Target, arsenate reductase: MITIYQYPKCSTCQRAMTELKQLVSDFEVIDVKANPPKAQDLKHWMETSGYTIKNFFNTSGNSYRDLGLKDKIDHLSLDEAAELLATDGMLIKRPILIKDGNVLQVGYRKPYQDLNLS

Starting nanobody: EVQLVESGGRLVRTGGSLRLSCAASGLTSRNYLMSWFRQAPGKEREVVADIIVGPGFTWHADFVKGRFTISRDNAKNTVYLQMNSLKPEDTAVYYCARYQYRDGENYYHWGQGTQVTVSS

The two are predicted to dock like this:
């Protein structure tokens, strides 16, 4: 089961969605603002994906900048980061591509065609 | 509009304790950064402690670490600074401030300040 967490108004997410539709016939789409992941799921992803806590934050976004996180992010525990991200989906780096509950990619770093979607 | 009102500053003896309060109104965000600053006579304002008010995550300046603790009560929209083991060097006007980042610039909304005086 392929799931993409994305924000519809984000141009990067729109490009990722266009590619994903060409590669996979059936997948779940979640609006990260309307339905942010639960803290428990975020914690699991950060623990198991190989991505850093900071990689899960939308560091260029206004929500991130308004919290003054630039100098503080490296001091958040995994639990604290997961709790914070779950409170405001606009803090979350998107898109996030999930397969069978596991992170394939955070952000749109590599073309999805280069990933093992099968 | 954001309004911040500090209270609790007074004269205390060296080694004493004091709790400052900052009542906030006009805030629309669930998560926001609040800070305590202080300004001693003839010195610039300096940050004492920071808190992200929603979840309650905190940071403290090295010169107060172990002595001062920032905290909050979300139900009352109030941020606190618990000050223990006070020294004469802690004498200053203490300000609470709400941080905001807009148009590439940092903005602080300041309270009026509350005087803390630590006697020998």

The site was a mostly helical surface of the target, where nonpolar Leu67 and Leu76 lay among the charged side chains of Arg65, Asp66, Lys72, Glu80 and Glu83. The starting nanobody reached it with all three binding loops. CDR1 rested on target Leu67 and hydrogen-bonded to Thr87, CDR2 met Lys72, Leu76 and the two glutamates, and CDR3 lay along Arg65, Asp66 and Gly68.

All structures and binding outcomes here were computed rather than measured. Each mutant was built on and compared with the parent, meaning the best design up to that point. Residues are numbered sequentially along each chain, without an antibody numbering scheme.

## Mutant 1: I52V

With I52V in CDR2, predicted binding weakened. Binder Ile52 had only grazed target Leu67 and Leu69, yet removing one carbon left the mutant without a reliable pose. Isoleucine's extra reach toward these leucines may have mattered more than the light contact suggested.

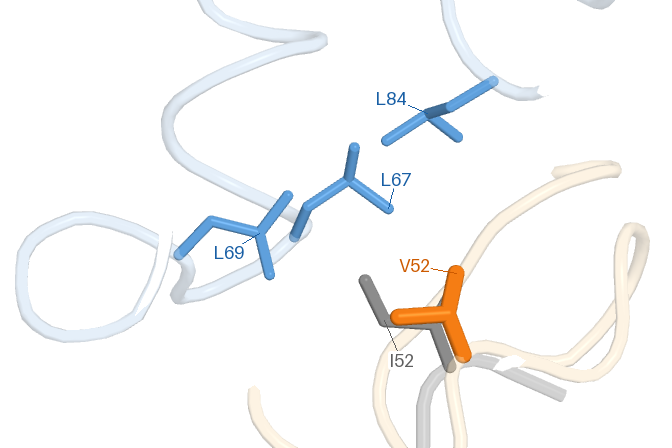
I52V beside target Leu67, Leu69 and Leu84, with the old side chain gray, the new one orange and target residues blue. These views use one predicted model apiece and draw its polar contacts as dashes; some don't hold up in repeat predictions, and the text doesn't count them.

## Mutant 2: I52T

The predicted affinity of I52T was compromised. No dependable complex emerged. Threonine is both shorter and more polar than isoleucine, so it plausibly shared valine's lack of reach while offering a hydroxyl to the target's nonpolar Leu67 and Leu69.

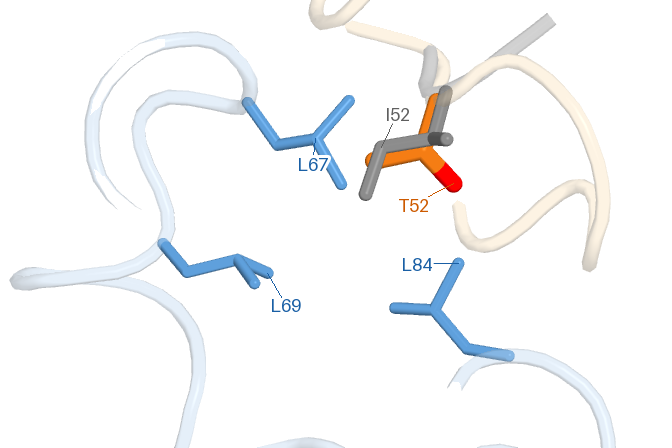
I52T laid onto the parent's pose, with target Leu67, Leu69 and Leu84.

## Mutant 3: R30K, N31H, L33V

Computationally, the binder carrying R30K, N31H and L33V in CDR1 bound less favorably than the parent. Binder Asn31 and Leu33 had both rested on target Leu67, while target Thr87 had a hydrogen bond from Asn31 and a faint contact with Arg30. The mutant could not be placed with confidence. Disturbed packing around Leu67 is a reasonable guess, but no single mutation could be blamed.

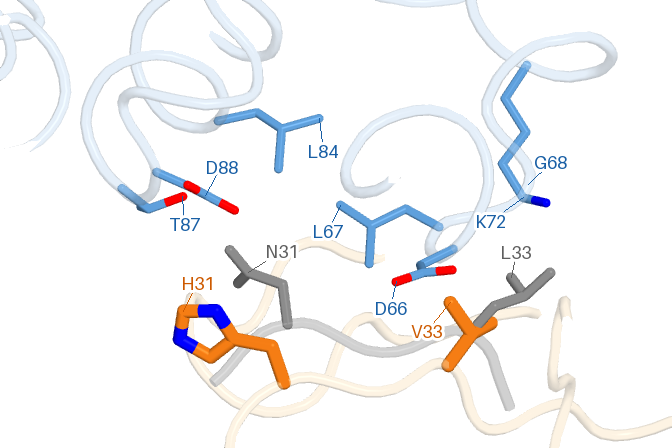
N31H and L33V among target residues including Leu67, Leu84 and Thr87.

## Mutant 4: R30L, L33N, Y101H

The complex bearing R30L and L33N in CDR1 and Y101H in CDR3 was predicted to be looser than the parent's. Its geometry was uncertain. L33N put a polar amide where leucine had covered target Leu67, and Y101H replaced a tyrosine that had packed against and hydrogen-bonded to target Arg65. Either could have been costly, as could the loss of binder Arg30 near target Thr87.

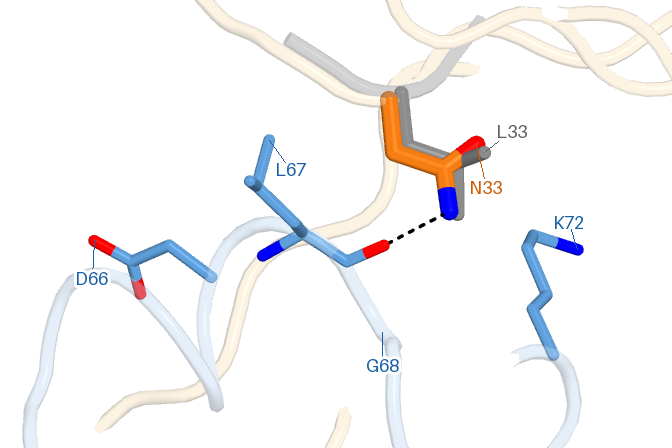
L33N with target Asp66, Leu67, Gly68 and Lys72.

## Mutant 5: Y32W, Y99F, Y101N

In silico, affinity with Y32W in CDR1 and Y99F and Y101N in CDR3 was on par with the parent, which was retained. Binder Trp32 brushed target Leu67 just as tyrosine had, and Phe99 preserved the packing against target Asp66 and Gly68. Binder Asn101 lost the hydrogen bond to target Arg65 but still lay against it, and its backbone still bonded to Asp66. The tyrosine hydroxyls therefore seemed dispensable, at least in this combination.

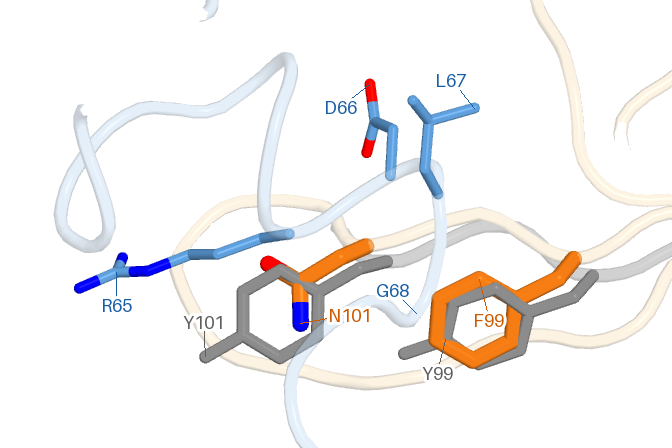
Y99F and Y101N along target Arg65, Asp66, Leu67 and Gly68.

## Mutant 6: Y101R

Relative to the parent, Y101R in CDR3 made the nanobody a poorer predicted binder. Tyrosine had engaged target Arg65 and Asp66, whereas the mutant had no trustworthy pose. Since neutral asparagine had been tolerated here, repulsion between the new arginine and target Arg65 is a likelier explanation than loss of the ring.

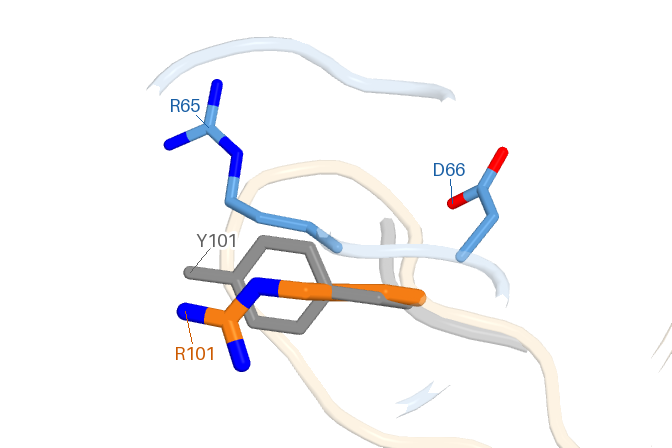
Y101R next to target Arg65 and Asp66.

## Mutant 7: L33F

With L33F in CDR1, modelled binding weakened. Binder Leu33 had sat against target Leu67, and the mutant's placement was unresolved. Phenylalanine is also hydrophobic, but larger and flat, which suggests that this position depended on shape as well as nonpolar character.

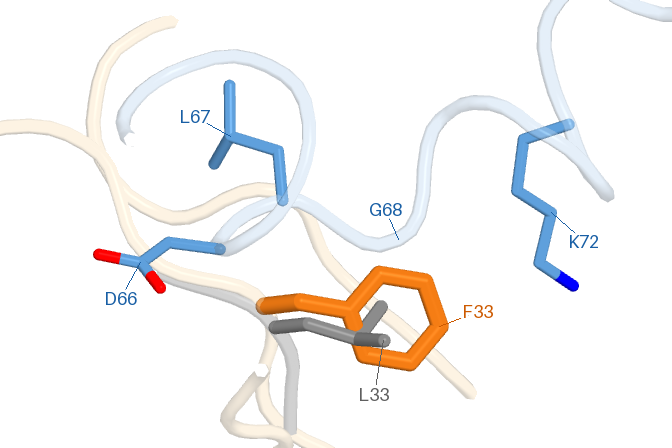
L33F with target Asp66, Leu67, Gly68 and Lys72.

## Mutant 8: Q100R

The predicted affinity of Q100R, in CDR3, was improved, and this mutant became the parent. Binder Gln100 had made no consistent contact, whereas Arg100 formed a salt bridge with target Asp66. A longer, positive side chain apparently put an idle position to use. Arginine had fared worse one residue along, so its value probably depended on which target charge it faced.

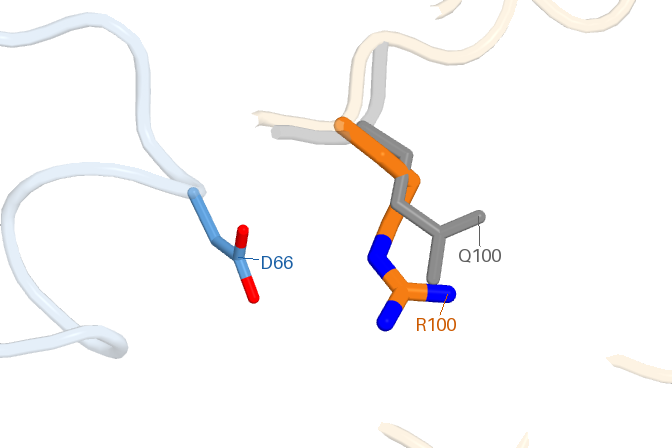
Q100R and target Asp66.

## Mutant 9: R30K, Y32W, I52A

Computationally, the binder carrying R30K and Y32W in CDR1 and I52A in CDR2 bound far less favorably than the parent. In that parent, Arg30 hydrogen-bonded to the backbone of target Thr87, Tyr32 skimmed target Leu67, and Ile52 pressed against target Leu84. The mutant gave no credible pose. Truncation at position 52 was a natural suspect given the valine and threonine results, though the other mutations may have contributed.

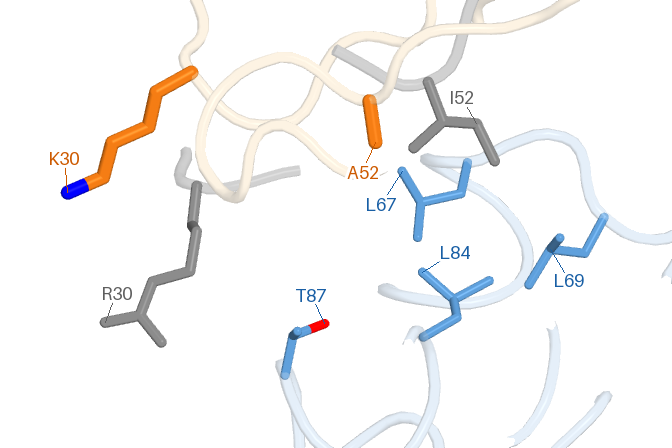
I52A and R30K with target Leu67, Leu69, Leu84 and Thr87.

## Mutant 10: D50Q

The complex bearing D50Q in CDR2 was predicted to be far looser than the parent's. Binder Asp50 had lain against target Lys72 and formed a salt bridge with it, and with glutamine no reliable arrangement was found. A neutral amide cannot supply that ion pair, so the lost charge was the probable cause, although glutamine is also longer.

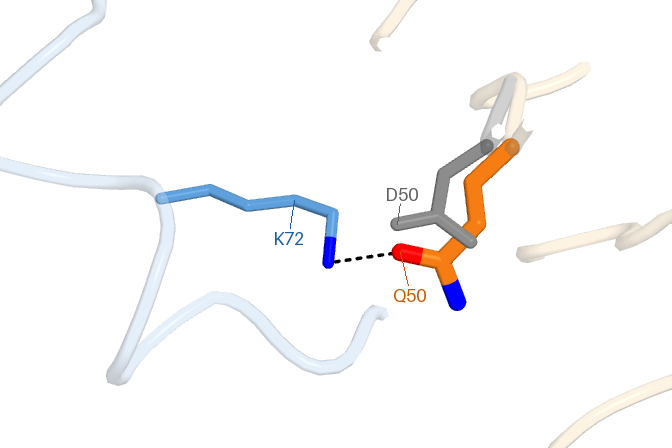
D50Q and target Lys72.

## Mutant 11: Y99H

In silico, the affinity of the CDR3 mutant Y99H was about level with the parent, and the mutation was not kept. Histidine stayed against target Asp66 and added a hydrogen bond to its backbone, but gave up the packing on Gly68. Elsewhere, binder Ile52 gained contact with target Leu67 and binder Trp59 with target His75, while binder Arg100 lost its salt bridge. These gains and losses may have cancelled.

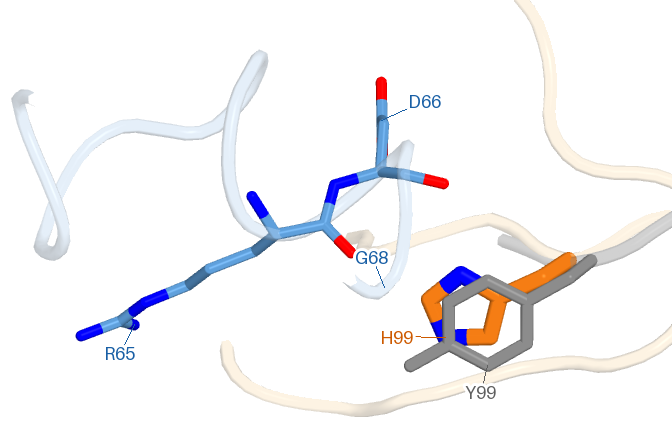
Y99H with target Arg65, Asp66 and Gly68.

## Mutant 12: F57I

Relative to the parent, F57I in CDR2 made the nanobody a far better predicted binder, and it was carried forward with Q100R. Phenylalanine had lain against target Glu80 and Glu83. Isoleucine kept the Glu80 contact and exchanged Glu83 for target Leu76 and Leu84, while binder Tyr99 gained packing on target Leu67. The smaller, branched side chain presumably fitted among the leucines better than the ring could, burying more nonpolar surface.

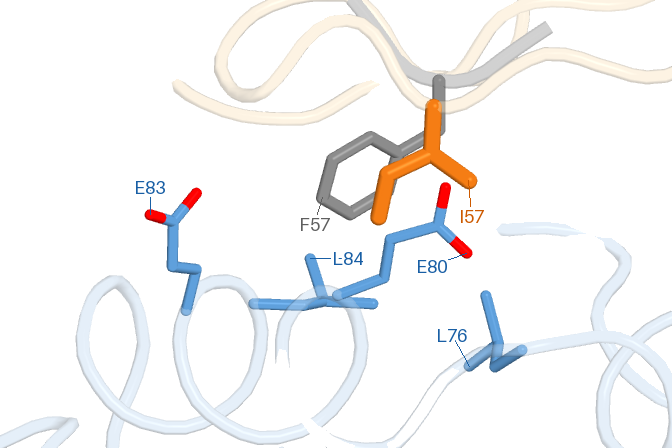
F57I with target Leu76, Glu80, Glu83 and Leu84.

## Mutant 13: D50S

With D50S in CDR2, predicted binding weakened sharply. Serine made only glancing contact with target Lys72, losing aspartate's packing and salt bridge, and the bridge from binder Arg100 to target Asp66 disappeared too. Both a longer and a shorter neutral residue had now fared much worse, which pointed to a need for negative charge at position 50.

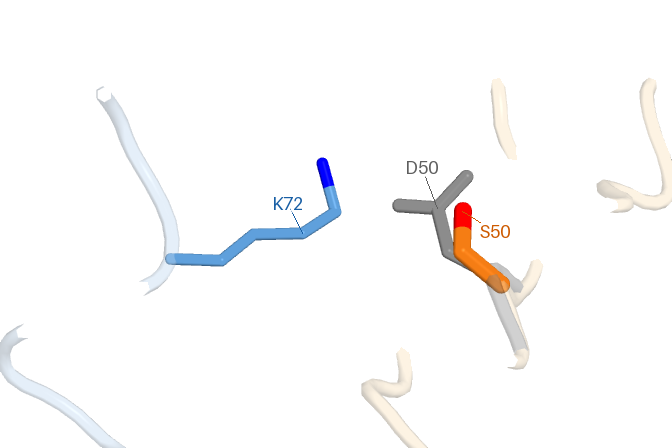
D50S and target Lys72.

## Mutant 14: G54L, Y99R, N106T

Predicted affinity with G54L in CDR2 and Y99R and N106T in CDR3 was improved, and all three passed into the new parent. Binder Arg99 kept the packing on target Asp66 and Gly68, dropped that on Leu67, and hydrogen-bonded to the backbone of Arg65. Binder Leu54 lightly touched target Leu84 and Thr87, where glycine had made no lasting contact. Position 106 had no stable contact before or after.

Nearby, binder Ile52 gained packing on target Leu67, and binder Pro55 on target Glu83 and Leu84, while binder Asn31 lost its hydrogen bond to target Thr87. The new hydrogen bond or a closer seating of CDR2 could explain the gain, but none of these mutations was tested alone.

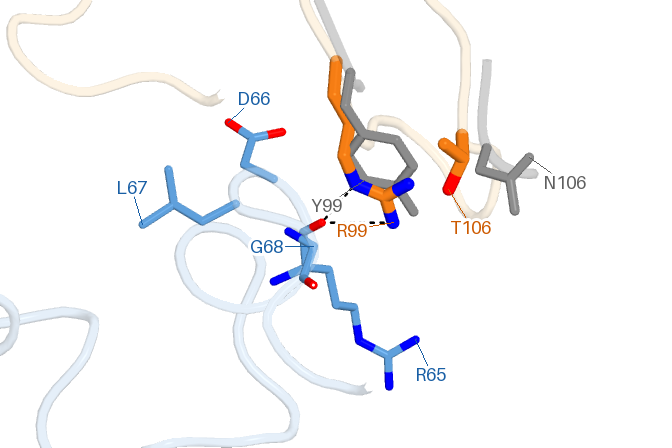
Y99R and N106T with target Arg65, Asp66, Leu67 and Gly68.

## Mutant 15: I52V, I57K, W59G

Computationally, the binder carrying I52V, I57K and W59G in CDR2 bound far less favorably than the parent. Between them, the original residues had covered target Leu67, Leu69, Leu76 and Leu84, as well as Lys72 and Glu80. The mutant could not be positioned reliably. Shortening one side chain, charging another and removing the third probably dismantled the hydrophobic center of the interface, though their separate shares were unknown.

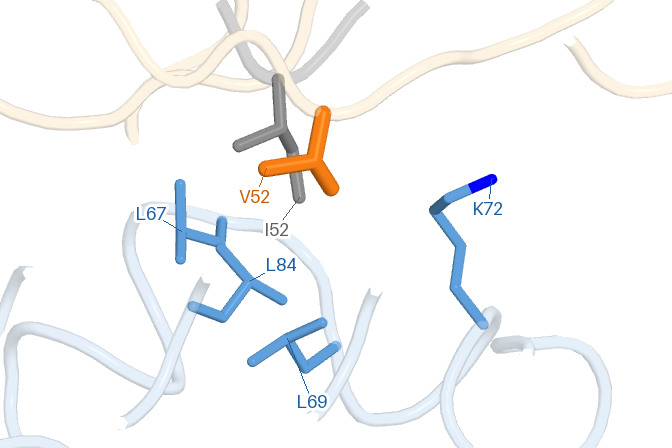
I52V with target Leu67, Leu69, Lys72 and Leu84.

## Mutant 16: Y32D, D50F, W59Y

The complex bearing Y32D in CDR1 and D50F and W59Y in CDR2 was predicted to be far looser than the parent's. The nanobody adopted a different pose, in which Phe50 met target Leu67, Leu69 and Leu84 instead of pairing with Lys72. Binder Tyr59 kept tryptophan's contacts with target Lys72 and Leu76, added Glu80 and Leu84, and hydrogen-bonded to the Glu80 backbone. Binder Asp32 lost tyrosine's faint touch on target Leu67. The new contacts apparently did not make up for the missing salt bridge, although the combined mutations and altered pose left the cause uncertain.

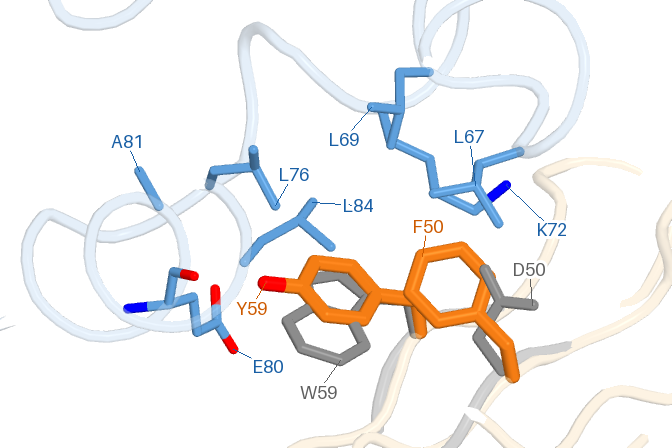
W59Y and D50F, with the parent laid onto the new pose, among target residues including Leu67, Lys72, Leu76, Glu80 and Leu84.

## The resulting design

Mutant 14 ranked highest in the series and was predicted to bind far better than the starting nanobody, with a confidently modelled interface. It carried G54L, F57I, Y99R, Q100R and N106T.

Final sequence: EVQLVESGGRLVRTGGSLRLSCAASGLTSRNYLMSWFRQAPGKEREVVADIIVLPGITWHADFVKGRFTISRDNAKNTVYLQMNSLKPEDTAVYYCARRRYRDGETYYHWGQGTQVTVSS

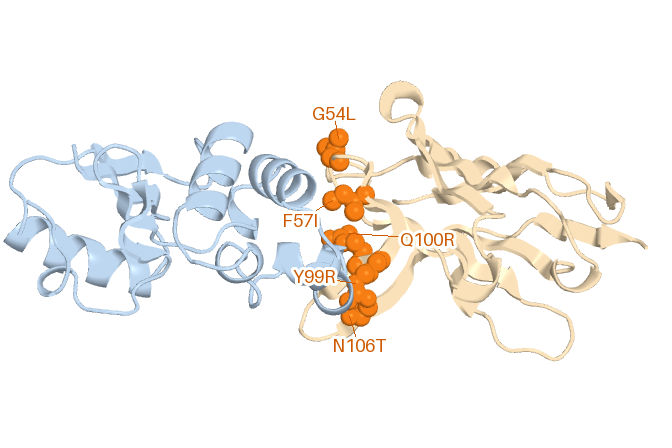
The whole final complex, with the target pale blue, the binder pale orange and the side chains that differ from the start as orange spheres.

The predictions favored a hydrophobic center over the target's leucines, flanked by matched charges. In the center, binder Leu33 covered target Leu67, Ile52 spanned target Leu67, Leu69 and Leu84, and Ile57 reached target Leu76 and Leu84. Medium-sized aliphatic side chains did best at these three positions. Binder Pro55 and Trp59 extended the packing, though neither was tested alone.

On the flanks, the models favored aspartate at binder position 50 for target Lys72 and arginine at 100 for target Asp66. Binder position 99 accepted several side chains that kept contact with Asp66. Position 101 bonded to Asp66 through its own backbone and accommodated tyrosine or, in combination, asparagine. The predictions argued against neutralizing binder Asp50, shortening Ile52, placing phenylalanine at 33 or 57, and setting an arginine at 101 beside target Arg65.